A tryptophan on a helix is the landmark of this site on the target, a DUF3237 domain-containing protein from Archangium. The binder is a nanobody, numbered sequentially along its chain. Every structure and binding verdict here comes from computation, with no measurement behind it.

Target: MTALPGALGSFEGMGLHPVGRFRIALGEVQTVGSVAQGQRRVSLITGGRVEGPFFTGEVLPGGSDWQLIRGDGVVEIDARFVVQLQEGGLLSVRNQGYRHGPPEVMAALARGEQVPAHAYYFCSVLWFEAPEGRLSWLGKTLVLATGTREGGEVRFEAAAMAHPGGASTKSLDLVRKPVDVPSPSGRGPG

Starting nanobody: QVQLAETGGGLVQPGGARTLSCAASESILNLAAMGWYRQAPGKPRELVAEIIAELAIYYGDSLKGRFTISRDNAANTVNLQMNNLAPEDTALYYCNAKLWESGRIGEYWGQGTQVTVSS

Predicted complex (target, then binder):
């Protein structure tokens, strides 16, 4: 008996909802070299765009990805950048994840060369900080991404993970004030 | 293409209640967002409430305590329960939906339903 109980059903409650497509323009790579944890390099971010169902915007220059190439060949991604929202306001983004594949593919990526997207693994988690308002939910929602290196940019598609049974929307409702019972007395309690 | 039909508008007295309903031509479970906007005479259109997929619900700043948005999957509607209405709530209320398809966002609007609050 090798079948796992509930294999197909174990994923039924995991809802993924599109958040957007990110295109991150890359600039200079600053090679620190060998450090205690591995090989450190810093890839500068010079711009880009975000398009999605809830917001659109431009990636501001000045961000960077603090990559660590581990002894086992895994690249740890740790990027931070700011998005200027089309609607106004700023969105802080941190992108943490892993990139790995065959050594020759990873060496080509480190040189900025184009390689087939399916030749390597590139997945991450996005952490958002949004100003108080309609996008605040990004700051308390896990967002997953799959990425590719495309010429002078990194592209990734991001999807938000819903709690089974829609609990994320229910938790937002749980702290709201009671709805006033209809009466002729005017404004109800706040 | 998503077609949206609002119902439930009309005249109501101050302090009264009213429920608006928006039916969609496509399954509301496939929409990225669906909600309500309003526009009072001489004012810009403003977001009232929005259901963002299975992720979040947003209410405009001054409306959280009096208005409740909900989704009825069986009826394929999004509803806005409005309580303790005041004259400043008088507006044309529009249903809005957003659909993410093939990497592009589509935005769709209903024709609007008038809510008038007067003594």

Initially, the binder's CDR2 lies against that tryptophan, Trp137, and the target's His17, Phe54 and Arg134, while CDR1 and CDR3 meet the target's Pro53. Each step is compared with the reference, the best design up to then. All mutations are in the binder.

## Step 1: position 53

With isoleucine in place of Ala53, the design is predicted to bind worse. Alanine rests against the target's His17, but the mutant cannot be placed reliably. A side chain branching so near the backbone may fit poorly here.

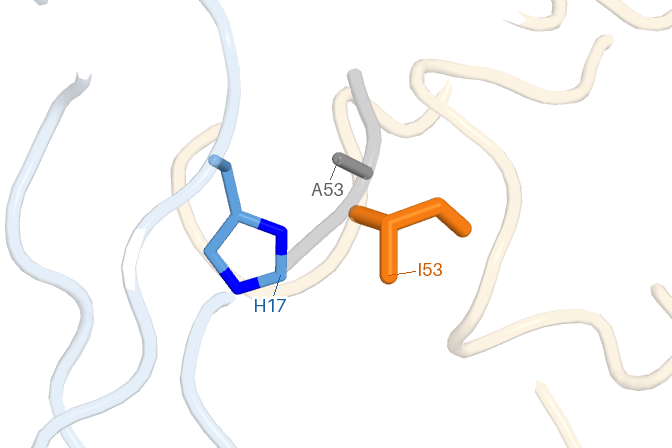
Isoleucine in place of Ala53 beside His17, with the old side chain gray, the new one orange and target residues blue. Each close-up shows one of several predicted models, with close polar atoms joined by dashes; the description keeps to bonds found in a majority of the models.

## Step 2: positions 57 and 103

Proline in place of Ile57 and leucine in place of Gly103 give what is expected to be a much weaker binder. In the reference, Ile57 contacts the target's Thr169 and Gly103 grazes its Arg21. No dependable pose emerges. Both mutations restrict the backbone, and either could be responsible.

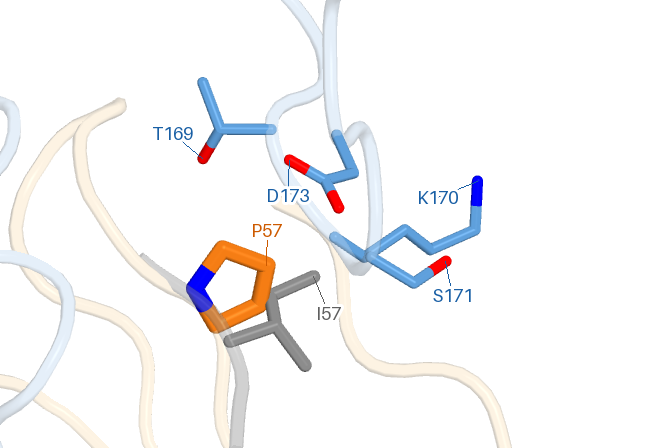
Proline in place of Ile57, near the target's Thr169, Lys170, Ser171 and Asp173.

## Step 3: positions 56, 58 and 105

Leucine in place of Ala56, isoleucine in place of Tyr58 and phenylalanine in place of Ile105 make predicted binding far worse. The original residues meet the target at Trp137, Gly133/Arg134 and Pro53, respectively. With all these spots reshaped and the pose uncertain, no single cause stands out.

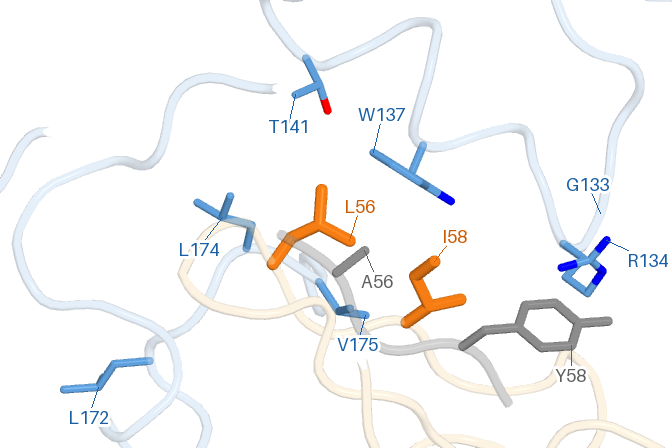
Leucine in place of Ala56 and isoleucine in place of Tyr58, around the target's Gly133, Arg134 and Trp137.

## Step 4: positions 32 and 98

With serine in place of Ala32 and arginine in place of Lys98, the nanobody is expected to be a stronger binder and becomes the reference. Serine keeps alanine's contacts with the target's Pro53 and Phe54. Lysine only brushes Pro53, while arginine sits near the target's Arg134, normally an unfavorable pairing of charges. However, the binder's Glu50 gains a salt bridge to Arg134, and its Leu55 reaches Phe54. These gains may explain the result, though neither mutation can be credited alone.

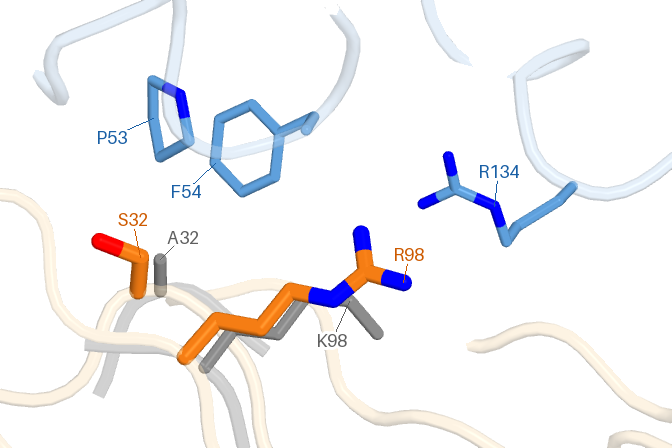
Serine in place of Ala32 and arginine in place of Lys98, with the target's Pro53, Phe54 and Arg134.

## Step 5: positions 32 and 58

Threonine in place of Ser32, together with glutamate in place of Tyr58, is predicted to bind far worse. The complex is too uncertain to read. Threonine might crowd the target's Pro53 and Phe54, or the missing ring might leave its Gly133 and Arg134 poorly covered.

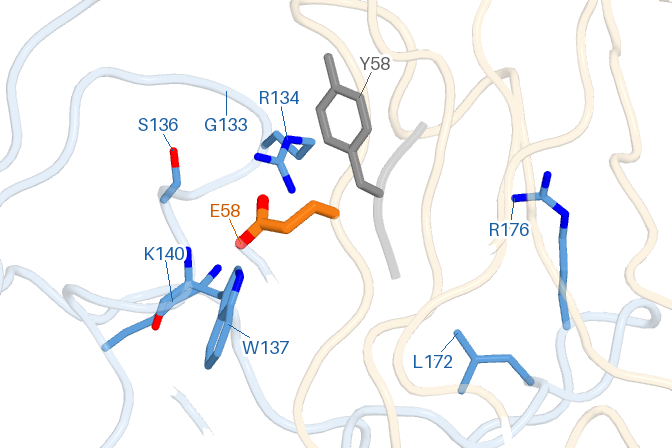
Glutamate in place of Tyr58, near the target's Gly133, Arg134 and Trp137.

## Step 6: position 33

Leucine in place of Ala33 is predicted to bind better and is carried forward. Alanine makes no lasting contact, whereas leucine reaches the target's Phe54, plausibly burying more of that hydrophobic ring. Meanwhile, the binder's Ile105 moves from the target's Pro53 to Glu51 and Gly52, and the binder's Leu47 loses touch with Arg134.

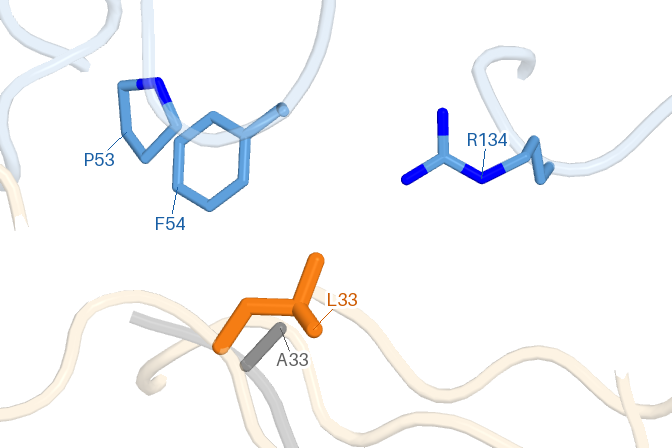
Leucine in place of Ala33, with the target's Pro53, Phe54 and Arg134.

## Step 7: position 101

Arginine in place of Glu101 leaves predicted binding about level, so the reference stands. Neither side chain consistently touches the target, which probably explains why reversing the charge matters so little.

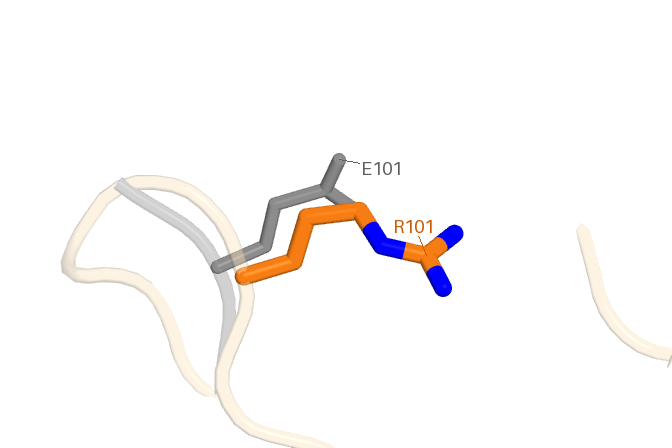
Arginine in place of Glu101, with no target residue near enough to draw.

## Step 8: positions 52 and 53

With methionine in place of Ile52 and leucine in place of Ala53, expected binding is essentially unchanged, and neither is kept. Methionine preserves contact with the target's Phe54 and Trp137, as leucine does with His17. The pose adjusts: the binder's Glu54 gains a hydrogen bond to His17, while its Leu55 loses the target's Ala162, perhaps an even trade. Size alone therefore seems unlikely to explain step 1.

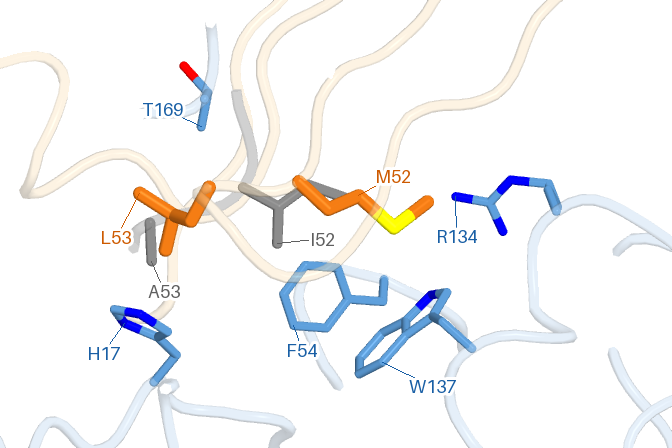
Methionine in place of Ile52 and leucine in place of Ala53, near the target's His17, Phe54 and Trp137.

## Step 9: position 100

Asparagine in place of Trp100 is expected to make a weaker binder. Tryptophan spreads across the target's Pro18, Gly20, Arg21, Glu51, Gly52 and Pro53. Asparagine retains only Pro18, and the binder shifts, returning its Ile105 to Pro53. A small polar group apparently cannot replace the broad ring on this patch.

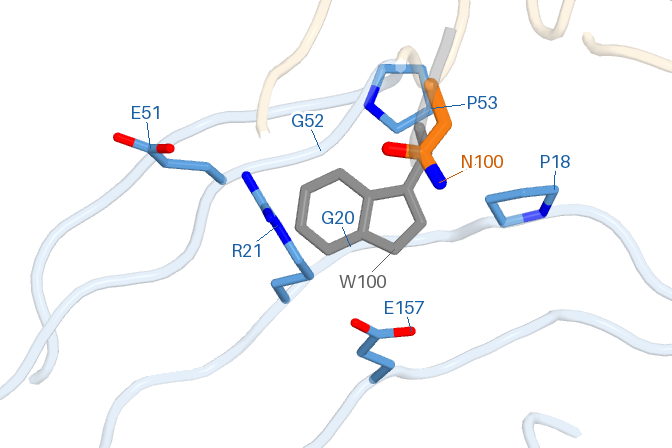
Asparagine in place of Trp100, facing the target's Pro18, Gly20, Arg21 and Glu51 to Pro53.

## Step 10: position 58

On its own, glutamate in place of Tyr58 is predicted to bind far worse. In an altered pose, it still touches the target's Arg134 but loses Gly133. Despite the opposite charges, no salt bridge appears, suggesting that this spot prefers a flat ring. This mutation could also account for step 5.

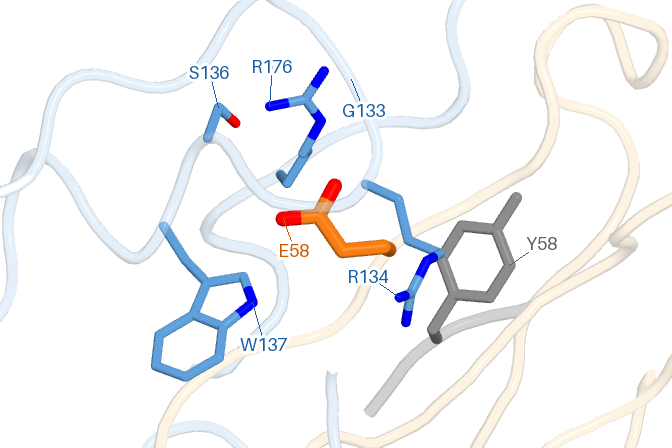
Glutamate in place of Tyr58, beside the target's Gly133 and Arg134.

## Step 11: positions 56 and 103

A much weaker binder is expected from isoleucine in place of Ala56 plus glutamine in place of Gly103. Isoleucine still meets the target's Trp137, while glutamine loses glycine's faint contact with Arg21. The nanobody moves, pulling its Glu54 and Leu55 off the target's His17 and its Ser32 off Phe54. Extra bulk against Trp137 may push it away, though glutamine could contribute.

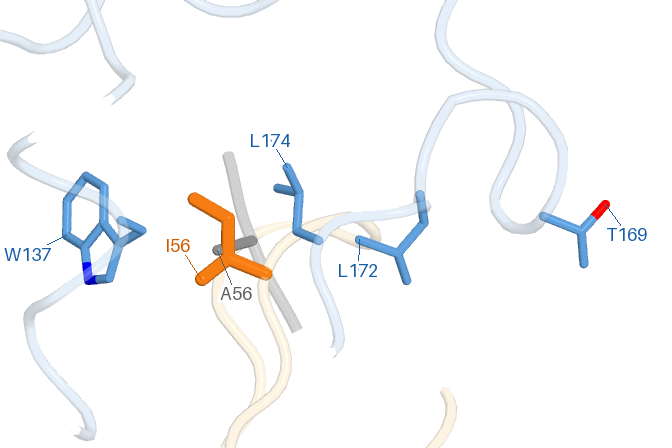
Isoleucine in place of Ala56, near the target's Trp137, Thr169, Leu172 and Leu174.

## Step 12: positions 53, 98 and 100

Glycine in place of Ala53, tyrosine in place of Arg98 and phenylalanine in place of Trp100 are together predicted to bind far worse. No trustworthy pose is found. In the reference, Ala53 touches the target's His17, Arg98 now packs against the target's Pro53 and hydrogen-bonds to its backbone, and Trp100 covers its broad patch. Disturbing any of these could matter.

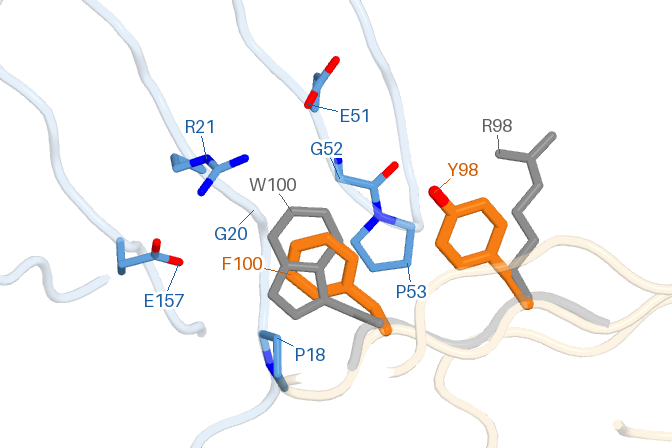
Phenylalanine in place of Trp100 and tyrosine in place of Arg98, laid onto the reference pose near the target's Pro18, Arg21 and Pro53.

## Step 13: position 98

Leucine in place of Arg98 is expected to be a far weaker binder. It cannot make arginine's hydrogen bond and only skims the target's Pro53. As the pose changes, the binder's Ile105 swaps the target's Glu51 for Pro53. Arginine's reach and hydrogen bond seem to outweigh any repulsion from the target's Arg134.

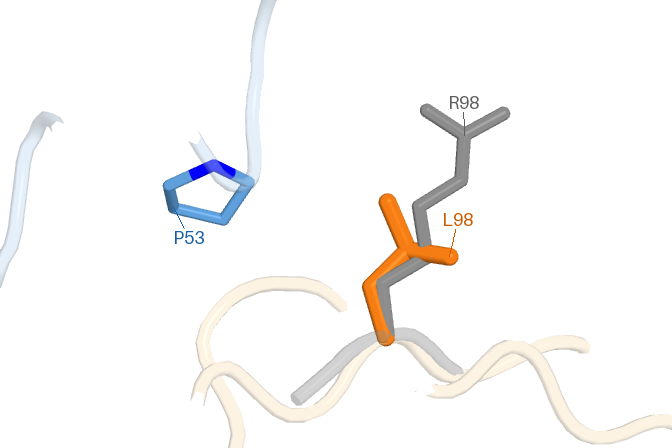
Leucine in place of Arg98 beside the target's Pro53, with the old binder laid onto the new pose.

## Step 14: positions 34, 105 and 107

Valine in place of Met34, valine in place of Ile105 and threonine in place of Glu107 yield a design predicted to bind better, which becomes the reference. Positions 34 and 107 have no consistent target contact before or after. With a shift in pose, Val105 sits on the target's Gly52 and Pro53, where isoleucine meets Glu51 and Gly52. These contacts do not clearly explain the gain, which belongs to the mutations jointly.

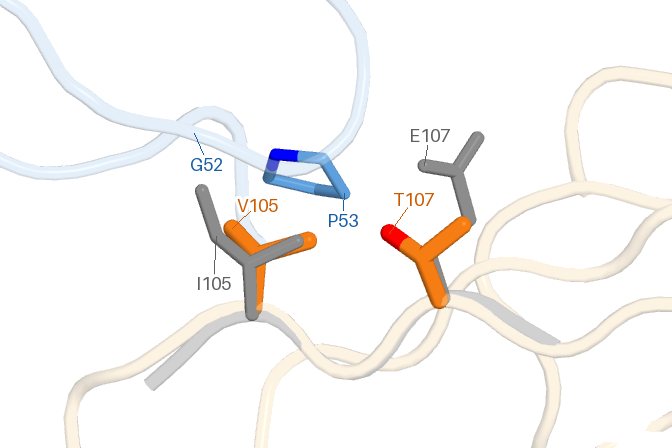
Valine in place of Ile105 and threonine in place of Glu107, with the target's Gly52 and Pro53 and the old binder laid onto the new pose.

## Step 15: positions 56 and 58

With glycine in place of Ala56 and asparagine in place of Tyr58, the nanobody is predicted to bind worse and is not kept. Glycine loses the target's Trp137. Asparagine touches the target's Arg134 and hydrogen-bonds to its backbone, but gives up Gly133. The pose moves, separating the binder's Arg98 from Arg134. The lost packing probably outweighs those benefits.

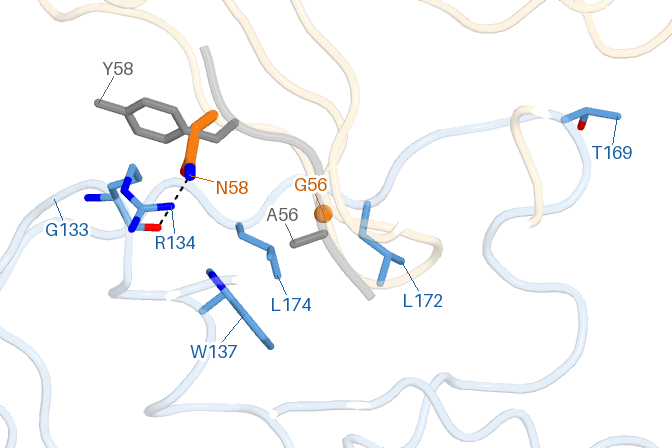
Asparagine in place of Tyr58 and glycine in place of Ala56, near the target's Gly133, Arg134 and Trp137.

## What the target wants

The best design comes from step 14 and carries Ser32, Leu33, Val34, Arg98, Val105 and Thr107. It is predicted to bind far better than the start, with moderate confidence in its interface.

Final nanobody: QVQLAETGGGLVQPGGARTLSCAASESILNLSLVGWYRQAPGKPRELVAEIIAELAIYYGDSLKGRFTISRDNAANTVNLQMNNLAPEDTALYYCNARLWESGRVGTYWGQGTQVTVSS

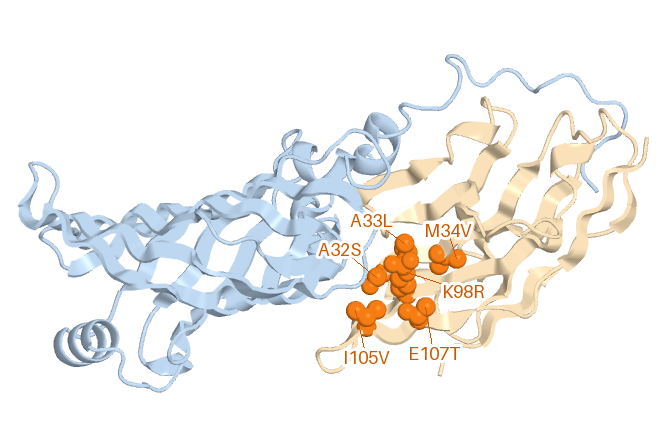
The final complex, with the target pale blue, the binder pale orange and side chains differing from the start as orange spheres.

The predictions favor hydrophobic cover for the target's Phe54, supplied by the binder's Leu33 and Ile52, with a small Ser32 alongside. Around the target's Pro53, they favor the binder's long, hydrogen-bonding Arg98, broad Trp100 and compact Val105. The target's Arg134 is served by a salt bridge from Glu50 and the ring of Tyr58. The binder's Leu55 spans the target's His17 and Trp137, and alanine at binder position 56 appears to suit Trp137, although that position is never changed alone.

The clearest things to avoid in the binder are glutamate at 58, leucine at 98, asparagine at 100 and isoleucine at 53. Proline at 57 and replacements for Gly103 are suspect, but only from combined mutations.